# Nanobody changes against Ribonuclease P protein component 2

The target is Ribonuclease P protein component 2 from Archaeoglobales; the chain used here may be one domain of it.

Target sequence: MKRLPPSLRHRKRYIAFRIIGLRTSDRTSDQSENIKKVAHKLMENLISLFGEVGLTNSSVWIEYMENEYGIIRCSNESLDKVMIAFSLISEIDGVKVLPITLGVSGTIKRCKMKYLKGGVESANATDGL

Starting nanobody, numbered sequentially along the chain: QVQLVESGGGSVQAGGSLRLSCAASGYSLSNFLIGWFRQAPGKEREGVAALAAADGETYYADSVKGRFTVSLDNAKNTVYLQMNSLKPEDTALYYCAAVFGVSYDRLNPKLYLYWGQGTQVTVSA

The structures and the binding effects described here are all computer predictions, not laboratory measurements.

## CDR3 against the target helices

The first mutant is p.Phe100Thr. In the starting design, the template for now, Phe100 of the binder's CDR3 sits against Ala39 and Met43 on one target helix, Leu55 on another, and Val60 in the loop beyond. The change is predicted to weaken binding severely, so the template is kept. The modelled complex no longer settles into a dependable arrangement, and no new contacts can be read from it. A likely reason is that threonine is too small and too polar to replace a large aromatic ring among mostly greasy neighbors.

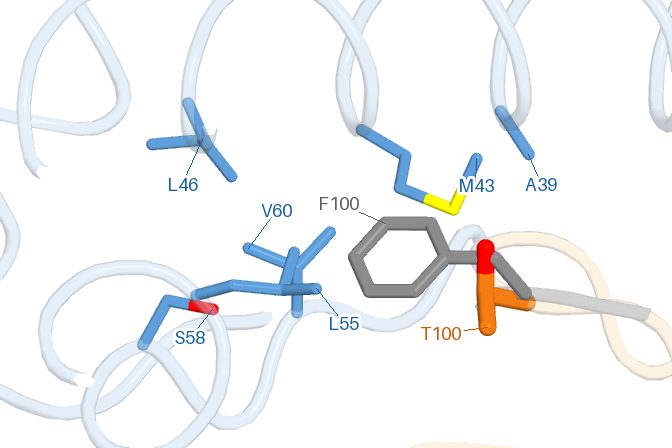
p.Phe100Thr laid onto the earlier design's pose, with the old side chain in gray, the new one in orange and target residues including Ala39, Met43, Leu55 and Val60 in blue. In every panel, a dashed line is a polar contact in that particular model; the discussion ignores those that don't recur across predictions.

Next comes p.Tyr114Val, near the end of CDR3. Tyr114 only grazes His40 and Met43 of the target. This mutant is predicted to be neutral, and the template stays unchanged. Val114 has no lasting contact with the target, and elsewhere the hydrogen bond from the binder's Asn31 to the target's Ser58 disappears. The old side chain probably contributes little, so shortening it costs little.

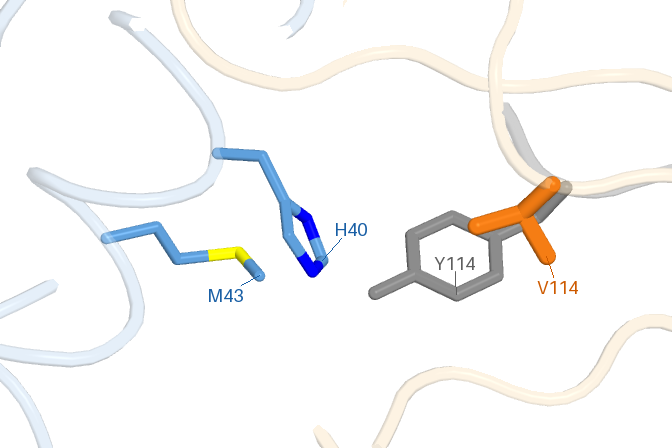
p.Tyr114Val beside target residues His40 and Met43.

## CDR2 and CDR1 near Trp61 and Thr56

p.Ala52Asn alters CDR2, where Ala52 rests against the target's Trp61. The mutant is a far better predicted binder than the template and replaces it. Asn52 still lies against Trp61. Around it, Asn31 now also touches Trp61 and forms a side-chain hydrogen bond to the backbone of Ser59, while the backbone of Tyr112 bonds to Lys36. There are losses too: Asn31's bond to Ser58, Ser103's side-chain bond to the backbone of Ile62, and the salt bridge between the binder's Asp55 and the target's Arg73. Asparagine is larger than alanine and may cover more of the tryptophan, though the rearrangement around it could matter as much.

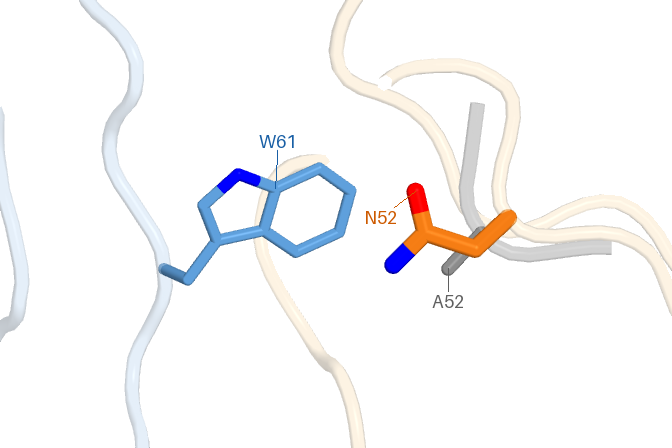
p.Ala52Asn facing target residue Trp61.

With Asn52 in the template, p.Ser30Ile changes a CDR1 residue that lies at the edge of the target's Thr56. Predicted binding is essentially unchanged, and the mutant is not carried forward. Ile30 makes fuller contact with Thr56, and Phe100 gains contact with Ala39, but Asn31 loses its hydrogen bond to the backbone of Ser59. A plausible reading is that the extra greasy contact is offset by the lost polar one.

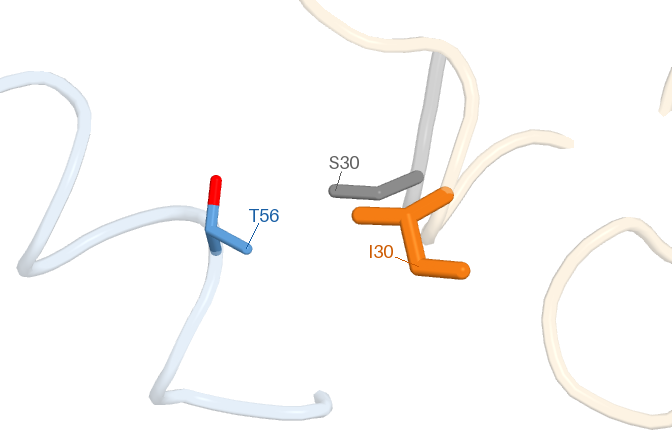
p.Ser30Ile next to target residue Thr56.

## CDR3 from Phe100 to residue 105

p.Asp105Leu replaces a charged CDR3 residue that has no lasting contact with the target. It is predicted to be beneficial, and the template now carries both Asn52 and Leu105. Leu105 itself comes only just within reach of Ser32. The clearer differences are at its neighbor Ser103, which pairs backbone to backbone with Ile62 and uses its side chain to hydrogen-bond both the backbone of Ile62 and Glu63. The benefit therefore looks mostly indirect, perhaps because swapping a charge for a greasy side chain lets the loop settle differently.

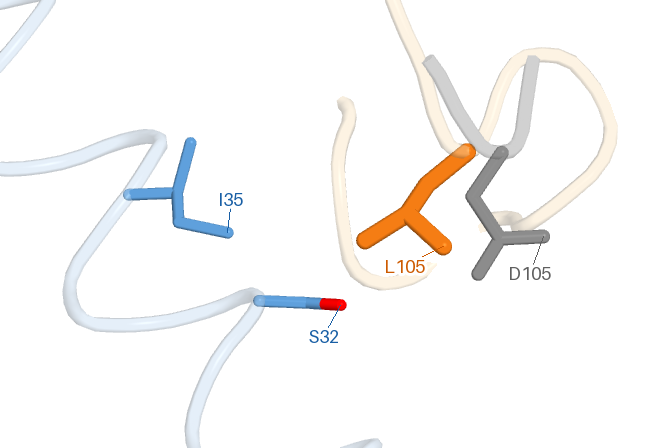
p.Asp105Leu with target residues Ser32 and Ile35.

p.Phe100Met returns to the CDR3 phenylalanine, which in this template is surrounded by Met43, Leu46, Leu55 and Val60. Binding is predicted to fall sharply, and the template is retained. Once again the model finds no reliable placement, so there are no new contacts to interpret. Methionine is greasy and fairly large, so hydrophobicity alone does not seem to be enough here; the aromatic ring itself appears to matter.

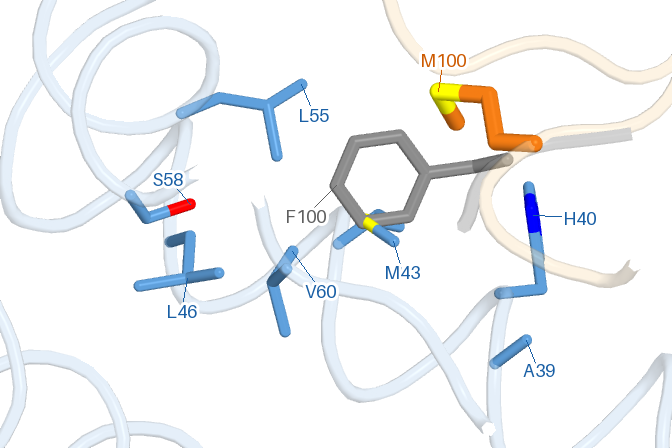
p.Phe100Met among target residues including Met43, Leu46, Leu55 and Val60.

In p.Tyr104Pro, the residue changed is a CDR3 tyrosine lying against Ile35 on a target helix. The mutant is predicted to bind about as well as the template, which stays as it is. Pro104 leaves Ile35 and sits against Glu63 on a strand instead. Ser103 also touches Glu63 but gives up its side-chain hydrogen bond to the backbone of Ile62. The contact with Ile35 seems replaceable, with gains and losses roughly balancing.

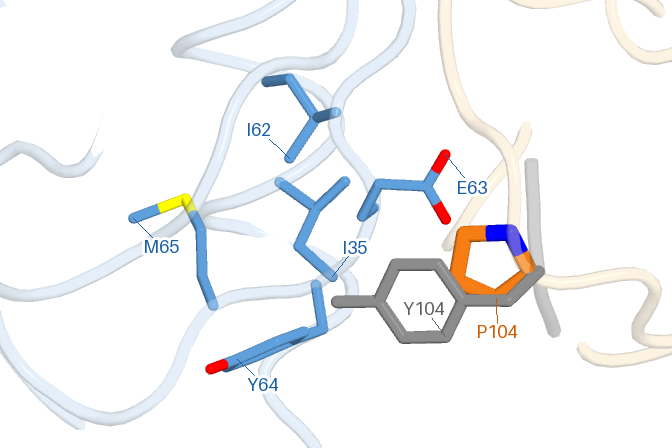
p.Tyr104Pro with target residues including Ile35, Ile62 and Glu63.

## Tyr27 and Leu113 along the helices

p.Tyr27Ala trims a CDR1 tyrosine that covers Ile47, Glu52 and Leu55 of the target. The effect is predicted to be strongly deleterious, and Tyr27 remains in the template. Ala27 makes no lasting contact. The loss spreads: Asn31 no longer bonds to the backbone of Ser59, Phe32 leaves Met43, and Phe100 leaves Leu46. Alanine is probably too small to fill the space the aromatic side chain occupies.

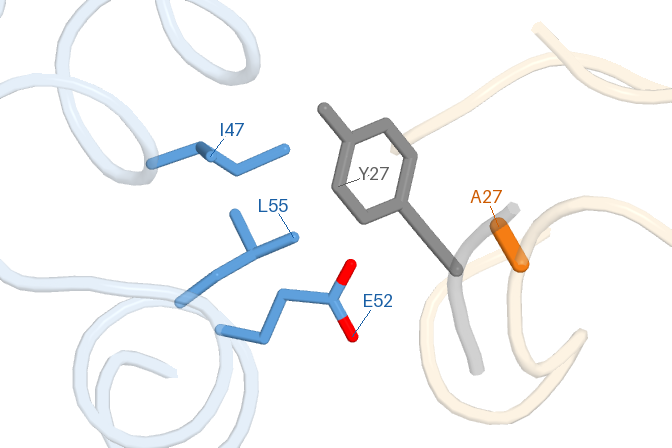
p.Tyr27Ala near target residues Ile47, Glu52 and Leu55.

p.Leu113Ser changes a CDR3 leucine resting on Lys36 and His40. It makes no real difference to predicted binding, and the template is not updated. Ser113 keeps contact with Lys36 but not His40, while Asn31 gains a hydrogen bond to Ser58. Since both neighbors on the target are polar, a greasy side chain may have little advantage here.

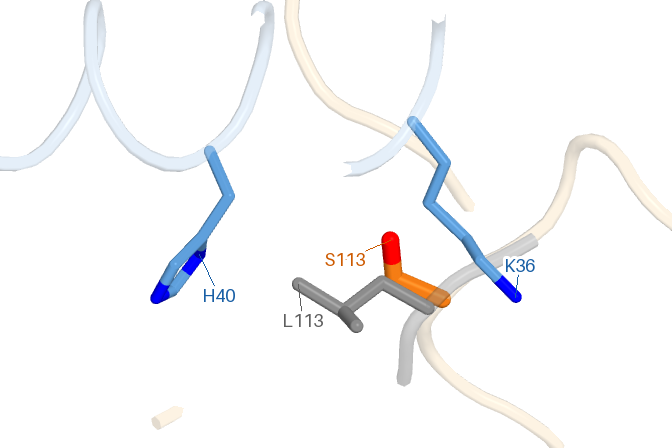
p.Leu113Ser beside target residues Lys36 and His40.

## CDR3 residues 104 and 111

p.Tyr104Leu tests another side chain at the position where tyrosine meets Ile35. This mutant is a better predicted binder and becomes the template, which now combines Asn52, Leu104 and Leu105. Leu104 moves from Ile35 to Glu63, Tyr27 reaches Met43, and Lys110 lies against Glu33. Proline at 104 also touches Glu63 without any predicted gain, so that contact alone does not explain the result. The added contacts elsewhere may contribute.

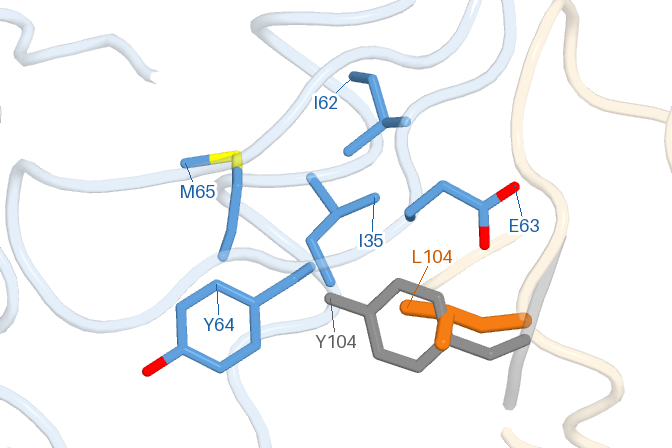
p.Tyr104Leu with target residues including Ile35, Ile62 and Glu63.

p.Leu111Ser affects a CDR3 leucine set against Ser32 and Ile35. Predicted binding drops steeply, and the template keeps its leucine. Ser111 has only a marginal contact with Lys36. Other parts shift: the backbone of Ser28 bonds to Glu52, Asn31 touches Ser59 and Phe100 touches Ala39, but Tyr27 loses Glu52 and Leu55, and Asn31 loses its bond to the backbone of Ser59. Serine is likely too short and polar to replace leucine's greasy contact with Ile35.

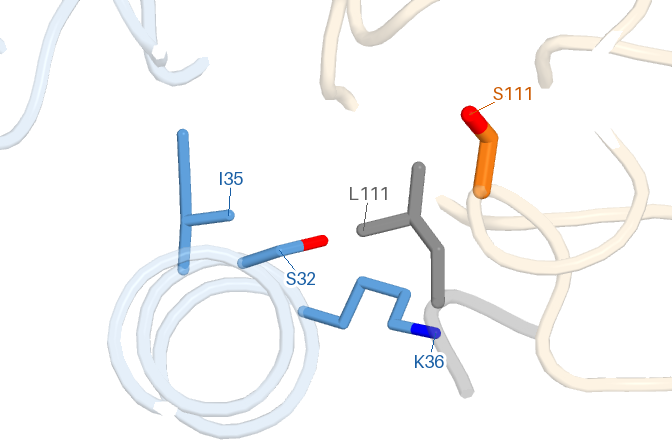
p.Leu111Ser near target residues Ser32, Ile35 and Lys36.

## Around Trp61 and Ile62

p.Ala54Gly removes a small CDR2 side chain that lies against Trp61. The mutant is predicted to be neutral, so the template stands. Gly54 keeps only a slight contact with Trp61. Asn31 gains Ser59, and Leu104 gains Ile35 and Ile62, whereas Val99 loses Lys36 and the Ser103 side chain loses its hydrogen bonds to Glu63 and the backbone of Ile62. Alanine's single methyl group is a small thing to lose, and the new contacts may offset the missing ones.

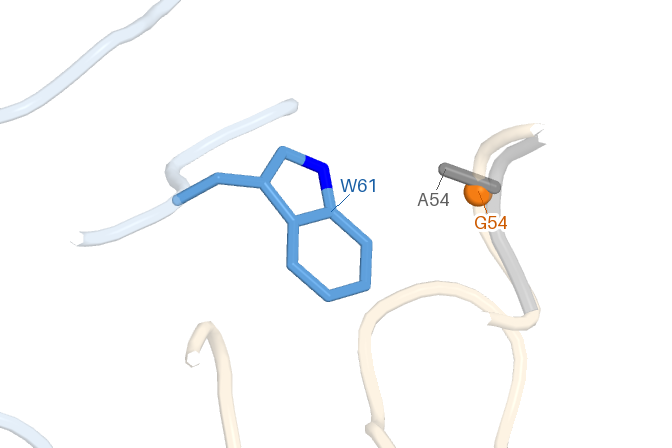
p.Ala54Gly facing target residue Trp61.

p.Asn31Leu replaces a CDR1 asparagine whose side chain hydrogen-bonds to the backbone of Ser59 and Val60 while also touching Trp61. The change is predicted to diminish binding drastically, and the template retains Asn31. The modelled binder has no trustworthy position on the target, so its contacts cannot be judged. Leucine is similar in size but cannot form side-chain hydrogen bonds, which probably leaves the polar backbone in this loop unsatisfied.

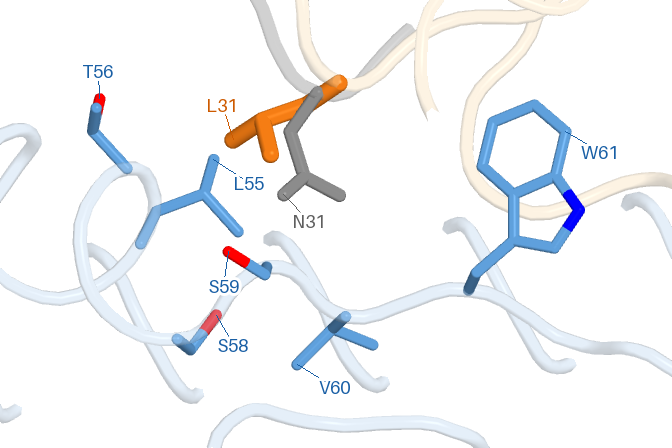
p.Asn31Leu with target residues including Ser59, Val60 and Trp61.

p.Ser103Ile concerns a CDR3 serine that touches Trp61, pairs backbone to backbone with Ile62, and uses its side chain to hydrogen-bond Glu63 and the backbone of Ile62. It is a poorer predicted binder, and the change is dropped. Ile103 keeps the backbone pairing and lies against Trp61, Ile62 and Glu63, but both side-chain hydrogen bonds are gone. Asn31 gains Ser59 as Tyr27 loses Met43. More greasy surface apparently does not repay the lost polar bonds.

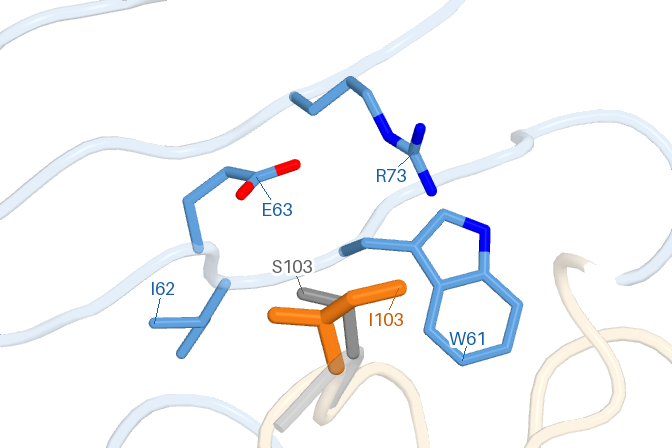
p.Ser103Ile with target residues Trp61, Ile62, Glu63 and Arg73.

## The start of CDR1 and Gly101

p.Ser28Asn changes a CDR1 serine that lies at the fringe of Thr56. No meaningful shift in binding is predicted, and the template remains in place. Asn28 has no lasting contact with the target. One polar side chain has replaced another where there was little contact to lose, which fits the flat result.

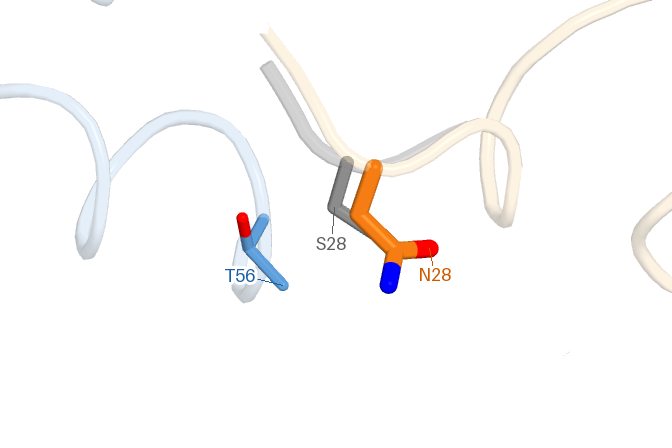
p.Ser28Asn near target residue Thr56.

p.Gly101Phe puts a large ring on the CDR3 glycine whose backbone pairs with that of the target's Ile62. The mutant is predicted to bind far less well, and Gly101 is kept. The model yields no convincing docked arrangement. The likeliest problem is bulk: glycine has no side chain, and phenylalanine may not fit where the two backbones run so close.

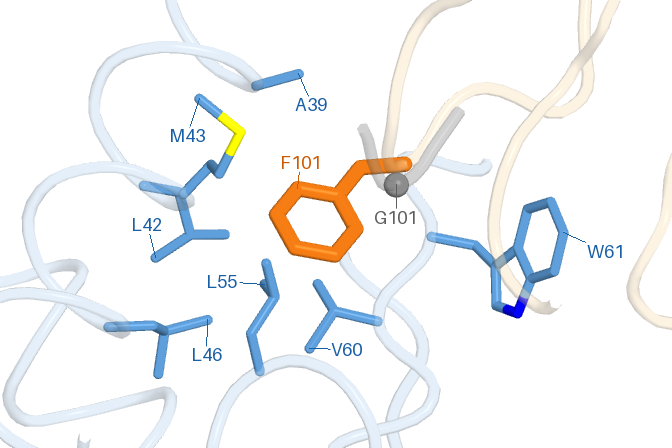
p.Gly101Phe with target residues including Met43, Leu55, Val60 and Trp61.

p.Gly26Leu alters a glycine at the start of CDR1 that just reaches Glu52. It is predicted to weaken binding, and the template is left alone. Leu26 has the same slight contact with Glu52, and no other contact changes, so the interface does not explain the decline. Leucine's added bulk might disturb the loop, but that is only a guess.

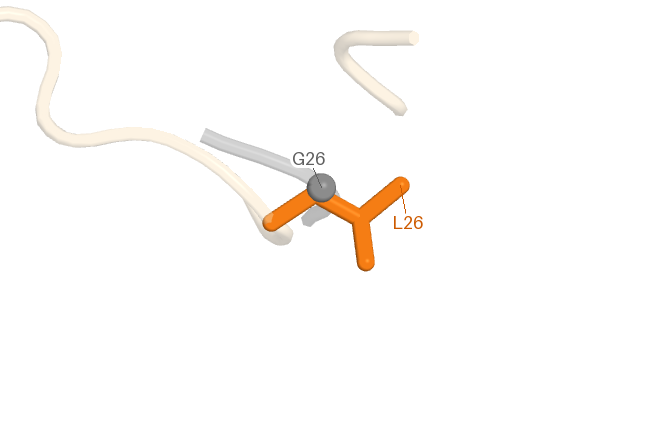
p.Gly26Leu in CDR1, where no target residue is close enough to be drawn.

## The assembled design

The best predicted design carries p.Ala52Asn/p.Tyr104Leu/p.Asp105Leu and is a far better predicted binder than the starting nanobody.

Best design: QVQLVESGGGSVQAGGSLRLSCAASGYSLSNFLIGWFRQAPGKEREGVAALNAADGETYYADSVKGRFTVSLDNAKNTVYLQMNSLKPEDTALYYCAAVFGVSLLRLNPKLYLYWGQGTQVTVSA

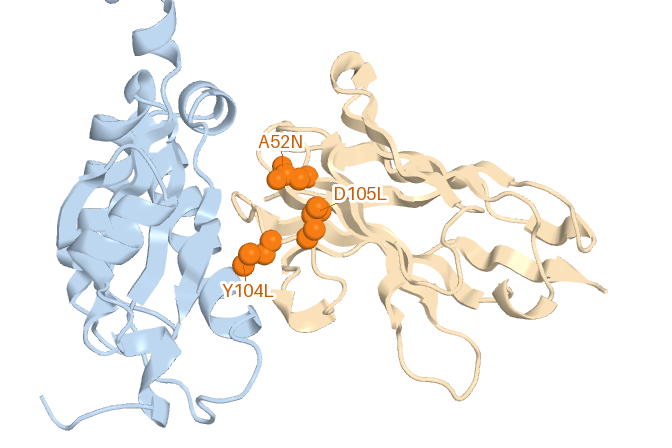
The whole complex, with the target in pale blue, the binder in pale orange, and the side chains that differ from the start shown as orange spheres.

## What this target wants from a binder

The predictions favor an aromatic anchor in the greasy area formed by Met43, Leu46, Leu55 and Val60. Phe100 fills it, and neither threonine nor methionine substitutes. Tyr27 supports it from CDR1 and should not be cut back to alanine. At 111, a greasy side chain such as leucine suits Ile35 better than serine does.

The loop and strand from Ser59 to Glu63 call for polar partners. Asn31 and Ser103 supply side-chain hydrogen bonds, and greasy replacements at either position are predicted to cost binding. Gly101 should stay small beside Ile62. Gly26 is also best left alone, although the reason is unclear.

Asparagine at 52 is favored over alanine against Trp61. Leucine at 105 is favored over aspartate, though it hardly meets the target itself. At 104, leucine is preferred, while tyrosine and proline are predicted to perform alike; touching Glu63 is not sufficient by itself. The salt bridge from Asp55 to Arg73 appears dispensable, since it is lost in the much improved Asn52 mutant.

Positions 28, 30, 54, 113 and 114 tolerate the single changes tried, which makes them reasonable places to adjust other properties. The main things to avoid are shrinking the anchors, replacing hydrogen-bonding side chains with greasy ones, and adding bulk at the glycines.